The target is Stage 0 sporulation protein A homolog, or possibly one domain of it.

Target sequence: MKILVVDDSNFVRSLVGKTLQINIPALELLMANNGVEGYNLYCTEKPDLIVMDLLMPEMNGWELIKKIREVDLNIKIIVLSADIQKATRDEIEQFGIIAFIHKPFNKEKAAQLINIVKEESGA

Starting binder sequence: MNFSEEIREVFKEQAFEMYLEEYPEEKEKYENNPSEEIKEKALEILMKEHPEELEYYKELWEEENQ

Here is the predicted structure of the unmutated complex.
Amino acid sequence: MKILVVDDSNFVRSLVGKTLQINIPALELLMANNGVEGYNLYCTEKPDLIVMDLLMPEMNGWELIKKIREVDLNIKIIVLSADIQKATRDEIEQFGIIAFIHKPFNKEKAAQLINIVKEESGA
Amino acid sequence: MNFSEEIREVFKEQAFEMYLEEYPEEKEKYENNPSEEIKEKALEILMKEHPEELEYYKELWEEENQ
């Protein structure tokens, strides 16, 4: 399973990656530190799932989701963000986001992410 | 938040790398000869900005290295 993690915080991005590596067998992990790099990796590497932040400089997460959904309706998208406003039901349905997880990425949120990823991989 | 000496050194190095990325104007000052003082400062910033994530990471590191 190939997962792309997009987050502008090196610490959070590394922590998410480590969580996934420990818990998801046969994981191929890709990392991007902004939306532009994230989109480029999506185009070149074709990941099965993206875990992304919304609050990013240059290209925010909503812009990234929109660009991806213009060309790919199948890739699975999980949002992990400190954004204090919750996504509306319409935004979640419009963009097909499978989960919205609020930072801080503590033990409880990590367990939530692991469970979702395992369900989506057929484990 | 209490860290063993081993994990504290790991977190200091990670915090220092993040500090240099956030403050690139200081990169020339510290990149070849970082002081313990700037690494400690960087760790204090990380502890202020990401306390819950750091606690979770501590637990992961301990499980992996125990």
């Amino acid at each position: 399973m190939k997962i792309l993690v997009v987050d502008d915080s090196n610490f959070v991005r590394s922590l998410v990656g480590k969580t996934l590596q420990i818990n998801i067998p046969a994981l191929e992990l890709l990392m991007a530190n902004n939306g532009v790099e994230g989109y480029n990796l999506y185009c070149t590497e074709k990941p099965d799932l993206i875990v992304m932040d919304l609050l990013m400089p240059e290209m925010n997460g909503w812009e990234l989701i929109k660009k991806i959904r213009e060309v790919d309706l199948n890739i699975k998208i999980i949002v992990l963000s400190a954004d204090i406003q919750k996504a509306t039901r319409d935004e979640i349905e419009q963009f097909g986001i499978i989960a919205f997880i609020h930072k801080p990425f503590n033990k409880e949120k990590a367990a939530q992410l692991i469970n979702i990823v395992k369900e989506e991989s057929g484990a | 938040m209490n860290f063993s000496e081993e994990i504290r050194e790991v977190f200091k190095e990670q915090a220092f790398e993040m500090y240099l990325e956030e403050y690139p104007e200081e990169k020339e000052k510290y990149e070849n000869n970082p002081s313990e003082e700037i690494k400690e400062k960087a760790l204090e910033i990380l502890m202020k900005e990401h306390p819950e994530e750091l606690e979770y990471y501590k637990e992961l590191w301990e499980e992996e290295n125990q």

All structures and outcomes described here come from structure prediction, and none is based on a binding measurement.

## Round 1

The binder substitutions E21N and L60H together rank worse than the starting design, which is retained. Originally, Glu21 in helix 1 only grazes target Asn10, while Leu60 in helix 4 rests against target Lys18. The variant cannot be placed on the target with confidence. Histidine may be a poor match for the nonpolar stem of the lysine, but the two effects cannot be separated.

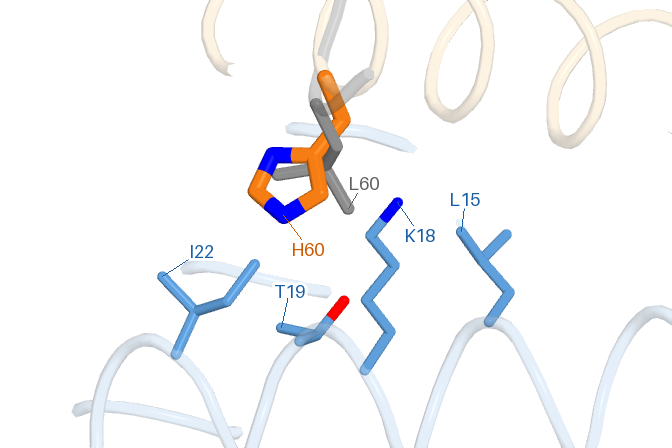
Binder L60H near target Leu15, Lys18, Thr19 and Ile22, with the old side chain gray, the new one orange and target residues blue. These views use one predicted model apiece and draw its polar contacts as dashes; a bond that most other predictions lack is treated as absent in the text.

## Round 2

I7L leaves the ranking essentially unchanged and is not kept. Neither isoleucine nor leucine makes lasting contact with the target from this helix 1 position, and the two are alike in size and hydrophobicity.

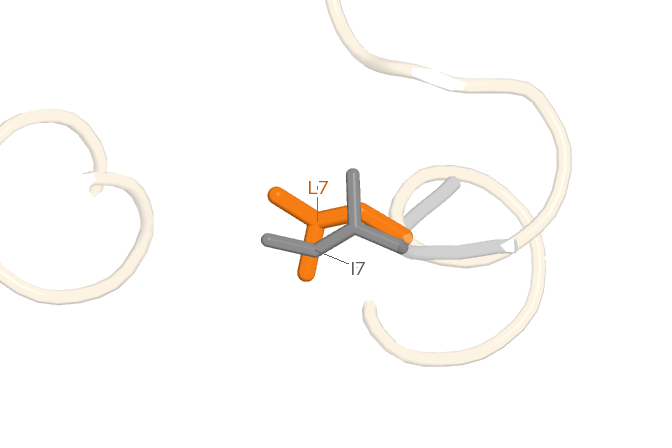
Binder I7L, with no target residue near enough to show.

## Round 3

Y56D is predicted to be severely damaging and is discarded. From helix 4, Tyr56 lies against target Leu15, Phe105, Asn106, Lys107 and Ala110 and hydrogen bonds to Thr19. With aspartate, the model finds no reliable binding mode. A short, charged side chain probably cannot cover this partly hydrophobic surface and would be costly to bury there.

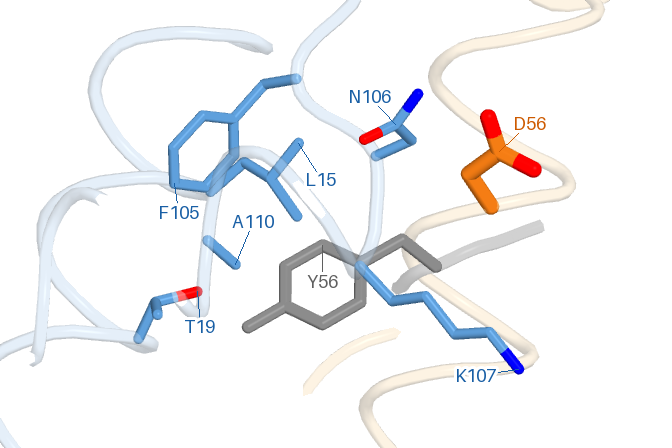
Binder Y56D with target Leu15, Thr19, Phe105, Asn106, Lys107 and Ala110.

## Round 4

Combining M18H with Y56K ranks much worse, so the starting design stands. The pair removes Met18, which reaches from helix 1 to target Phe11, along with the Tyr56 ring, and the binder's placement becomes uncertain. As with aspartate, a charge at position 56 may be unwelcome, although His18 could also contribute.

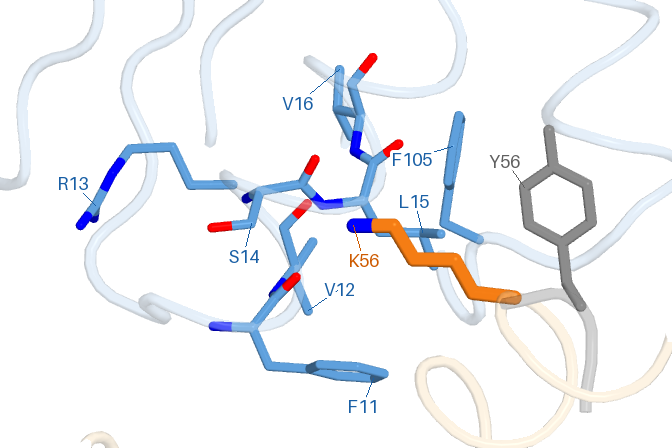
Binder Y56K, overlaid on the earlier design's pose, with target residues including Phe11, Leu15 and Phe105.

## Round 5

With E53P, the design falls far behind in the prediction and is dropped. Glu53 in helix 4 fits against target Phe11, Leu15, Pro104 and Phe105 and hydrogen bonds to the Phe105 backbone. No dependable complex emerges with proline, whose side chain cannot make that bond and is likely to distort the helix.

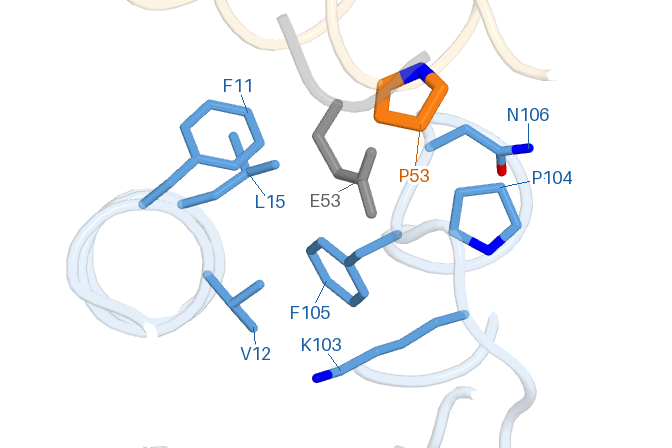
Binder E53P with target residues including Phe11, Leu15, Pro104 and Phe105.

## Round 6

M18D is predicted to strengthen binding and gives the best design so far. Whereas Met18 simply leans on target Phe11, Asp18 nestles against target Ser9 and Asn10, hydrogen bonding to Ser9 and to the backbone of Asn10 and Phe11. These residues lie at the start of a target helix, where exposed backbone NH groups suit a carboxylate, so the aspartate plausibly acts as a helix cap.

More of helix 1 also engages. The binder's own Phe11 and Gln14 now meet target Phe11, and Gln14 hydrogen bonds to target Ser14.

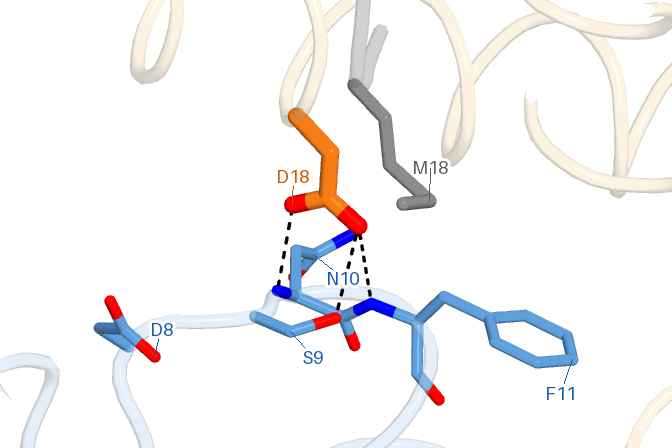
Binder M18D with target Asp8, Ser9, Asn10 and Phe11.

## Round 7

Q14F ranks better again and is carried forward with Asp18. Phenylalanine gives up the glutamine's hydrogen bond to target Ser14 but spreads across target Asn10, Phe11 and Ser14. Binder Tyr57 also loses its hydrogen bond and packing with Ser14. Covering this patch with an aromatic ring appears to outweigh the lost polar interactions.

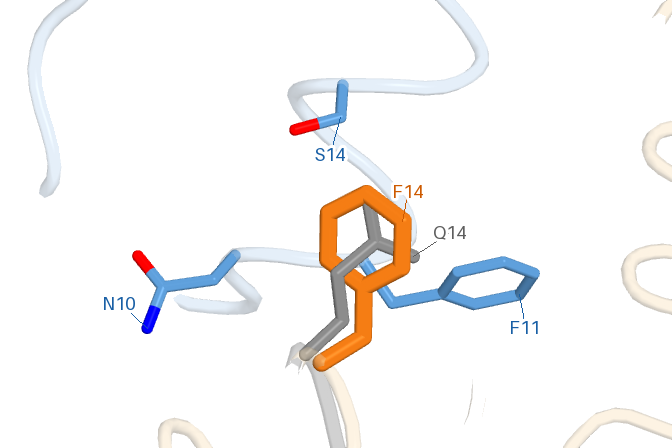
Binder Q14F with target Asn10, Phe11 and Ser14.

## Round 8

Y56V is predicted to be tolerated, with no clear gain, and Tyr56 stays. Valine still touches target Leu15, Asn106 and Lys107 but loses Phe105, Ala110 and the hydrogen bond to Thr19. Possibly in compensation, binder Glu52 settles against target Asn106, and binder Leu60 against target Thr19 and Ile22. Set beside the charged variants, this suggests that nonpolar character matters more at position 56 than the ring or its hydroxyl.

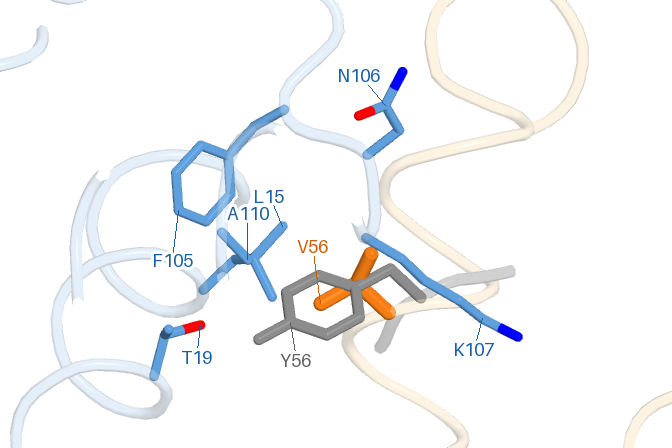
Binder Y56V with target Leu15, Thr19, Phe105, Asn106, Lys107 and Ala110.

## Round 9

E64N is predicted to weaken binding and is rejected. Near the end of helix 4, Glu64 forms a salt bridge with target Lys18. The shorter, neutral asparagine touches target Ile22 instead, which apparently does not make up for the lost charge pair.

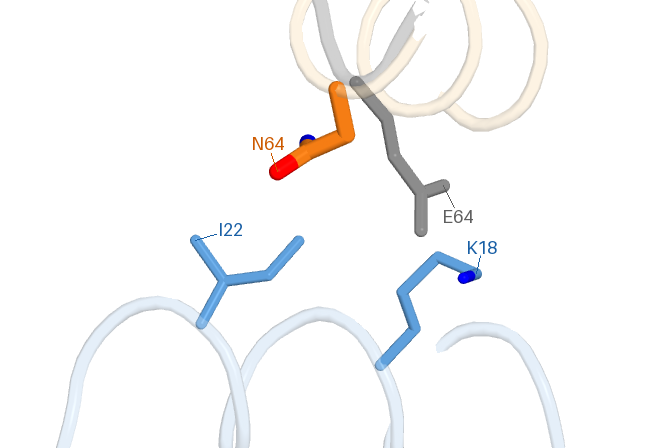
Binder E64N with target Lys18 and Ile22.

## Round 10

E9K and F16L together come out ahead in the prediction, and both join the best design so far. Neither helix 1 position has a persistent target contact before or after, so the contacts do not explain the gain. An effect on the binder's own fold or charge is possible, and neither substitution can be credited individually.

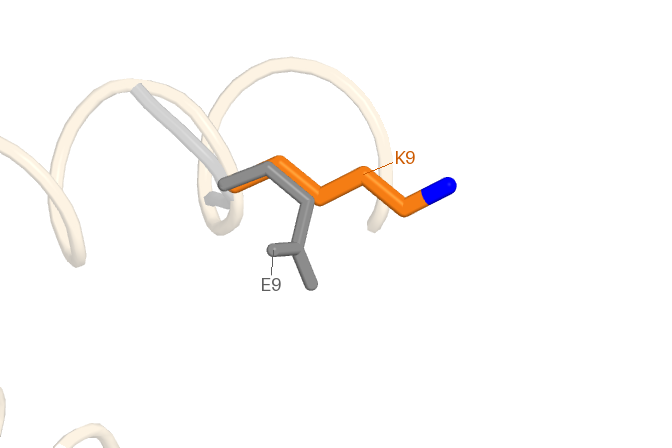
Binder E9K, with no target residue within drawing range.

## Round 11

L54V ranks worse, and leucine is retained. Both side chains reach target Phe11 from helix 4, and the variant even adds a hydrogen bond between binder Asp18 and target Asn10, so the contacts offer no clear cause. Valine is shorter and less favorable in helices, and may support the aromatic ring less snugly.

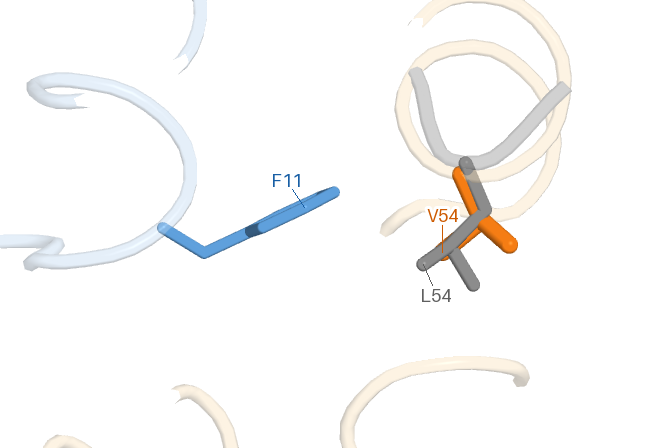
Binder L54V beside target Phe11.

## Round 12

E63K makes no appreciable difference to the ranking and is not adopted. This helix 4 position stays clear of the target with either charge. Elsewhere, binder Asp18 gains a hydrogen bond to target Asn10 as binder Glu17 loses one. Compared with the result for neighboring Glu64, this suggests that a charge here counts mainly when it has a partner.

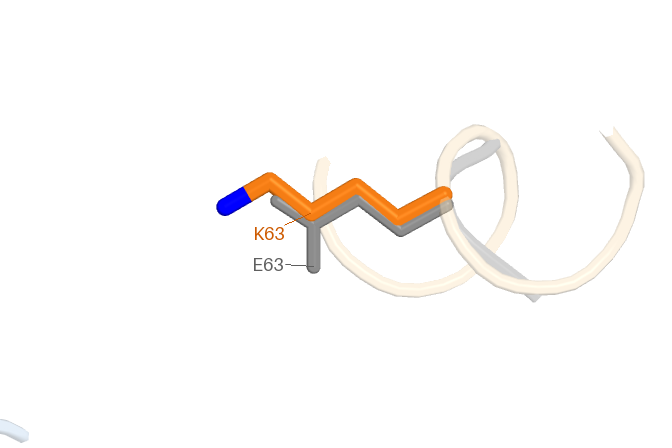
Binder E63K, with no target residue close enough to appear.

## Round 13

Y57H is predicted to weaken binding sharply and is set aside. Tyr57 in helix 4 spans target Phe11, Leu15 and Lys18, whereas histidine reaches only Phe11 and Leu15. The hydrogen bond from binder Glu17 to target Asn10 also disappears. The smaller, more polar ring probably covers this hydrophobic stretch less well.

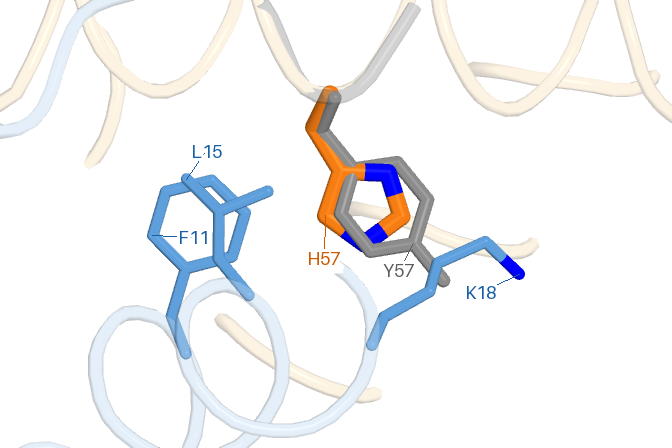
Binder Y57H with target Phe11, Leu15 and Lys18.

## Round 14

Pairing E13K with Y56V ranks about level with the best design so far, and neither is kept. Position 13 in helix 1 has no stable target contact in either form. Val56 again holds target Leu15, Asn106 and Lys107 while giving up the tyrosine's other partners. Binder Glu52 and Glu59 add packing against target Asn106 and Lys107, respectively, and binder Asp18 gains a hydrogen bond to target Asn10 while Glu17 loses its own.

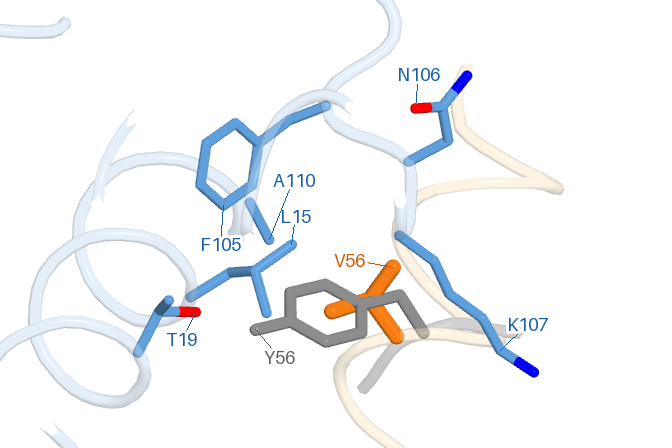
Binder Y56V, from the paired variant, with target Leu15, Thr19, Phe105, Asn106, Lys107 and Ala110.

## Round 15

N2H is neutral in the prediction and is left out. The residue sits in the binder's N-terminal loop, where neither asparagine nor histidine engages the target consistently.

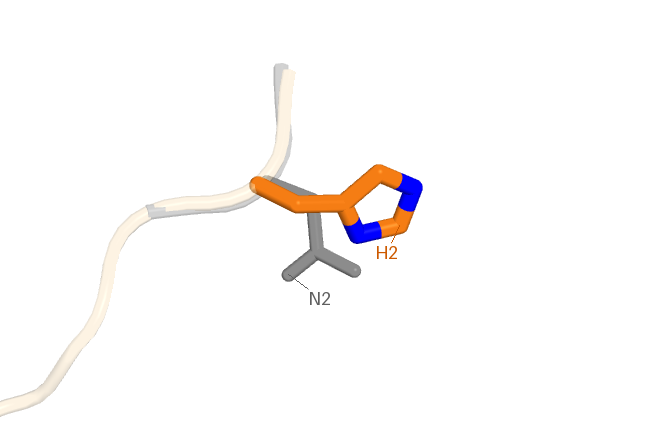
Binder N2H, with no target residue nearby to display.

## Round 16

With F11L, the binder comes out behind in the prediction, so its helix 1 phenylalanine stays. Leucine still meets target Phe11, but the pairing of aromatic rings is gone, and binder Tyr57 loses contact with target Lys18. The larger ring may both fit the target better and help position the neighboring side chains.

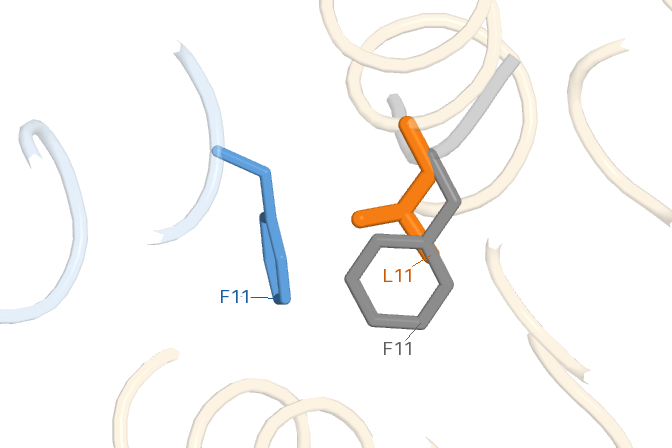
Binder F11L beside target Phe11.

## Round 17

L46K together with L60A is predicted to be highly damaging, and both are discarded. Leu46 in helix 3 normally adjoins target Phe11, while Leu60 covers target Lys18 and Ile22. The variant has no trustworthy docked arrangement. Lysine brings a charge to a hydrophobic cluster and alanine removes nonpolar bulk, so either or both could be responsible.

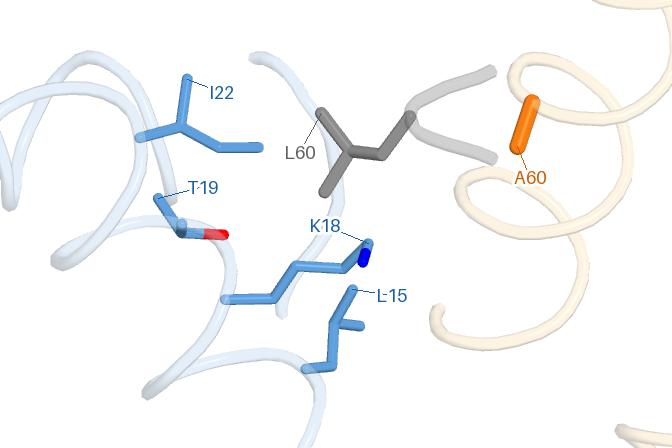
Binder L60A, superimposed on the earlier design's pose, with target Leu15, Lys18, Thr19 and Ile22.

## Round 18

Y56V, now applied alone to the design carrying Lys9 and Leu16, is once more predicted to be tolerated without benefit, and tyrosine remains. Valine keeps the same reduced footprint on target Leu15, Asn106 and Lys107. Binder Glu52, Leu60 and Glu64 pick up contacts with target Asn106, Thr19 and Ile22, respectively, again suggesting that the rest of helix 4 can compensate.

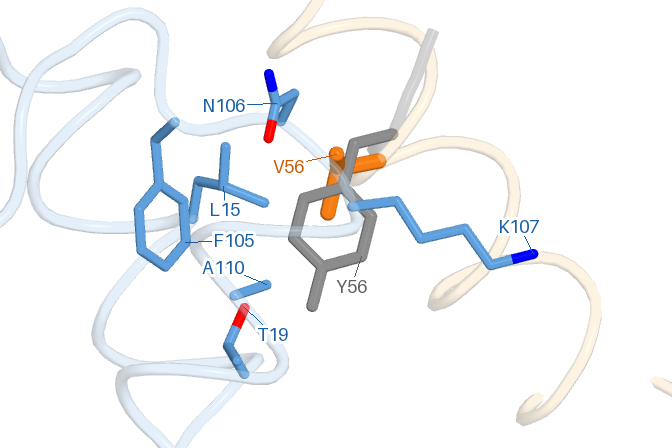
Binder Y56V, as a single substitution, with target Leu15, Thr19, Phe105, Asn106, Lys107 and Ala110.

## Round 19

D18M and M47E together rank far worse and are not retained. The restored methionine touches only target Phe11, forfeiting the aspartate's hydrogen bonds to target Ser9 and the backbone of Asn10 and Phe11. Binder position 47 has no regular target contact either way. Given round 6, losing Asp18 is a likely cause, though Glu47 could also disturb the binder's fold.

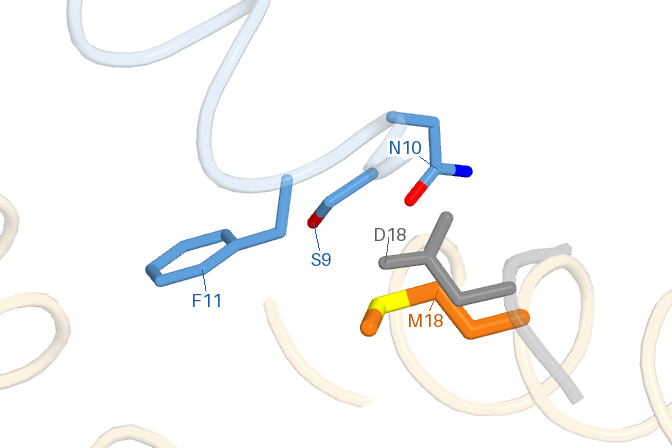
Binder D18M with target Ser9, Asn10 and Phe11.

## The resulting design

The best design overall is the one from round 10, carrying E9K, Q14F, F16L and M18D. It ranks far better than the start, and its interface is predicted with confidence.

Final binder sequence: MNFSEEIRKVFKEFALEDYLEEYPEEKEKYENNPSEEIKEKALEILMKEHPEELEYYKELWEEENQ

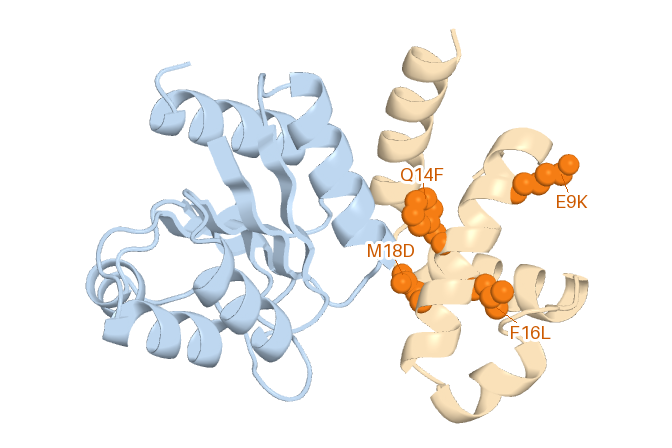
The whole final complex, with the target pale blue, the binder pale orange and side chains that differ from the start as orange spheres.

## What the predictions favor

The predictions favor a close, largely hydrophobic enclosure for target Phe11, formed by binder Phe11, Phe14, Leu46, His50, Glu53, Leu54 and Tyr57. Large aromatic side chains are preferred at binder positions 11, 14 and 57, and leucine over valine at 54. Position 56, facing target Leu15, accepts tyrosine or valine. Leucine appears suitable at 46 and 60, although these positions were changed only in pairs.

Around this core, the predictions favor polar groups with specific partners. Binder Asp18 meets target Ser9 and the start of the adjoining helix, Glu53 hydrogen bonds to the target Phe105 backbone, and Glu64 pairs with target Lys18. Binder Glu17, Glu52 and Glu59 engage target Asn10, Asn106 and Lys107, respectively, but their individual value is untested.

The changes to avoid, on these predictions, are a charge at binder position 56, proline at 53, smaller side chains at 11, 54 or 57, and loss of the carboxylate at 18 or 64. Most substitutions away from the interface make little difference, though the combined gain from E9K and F16L shows that such positions can still affect the ranking.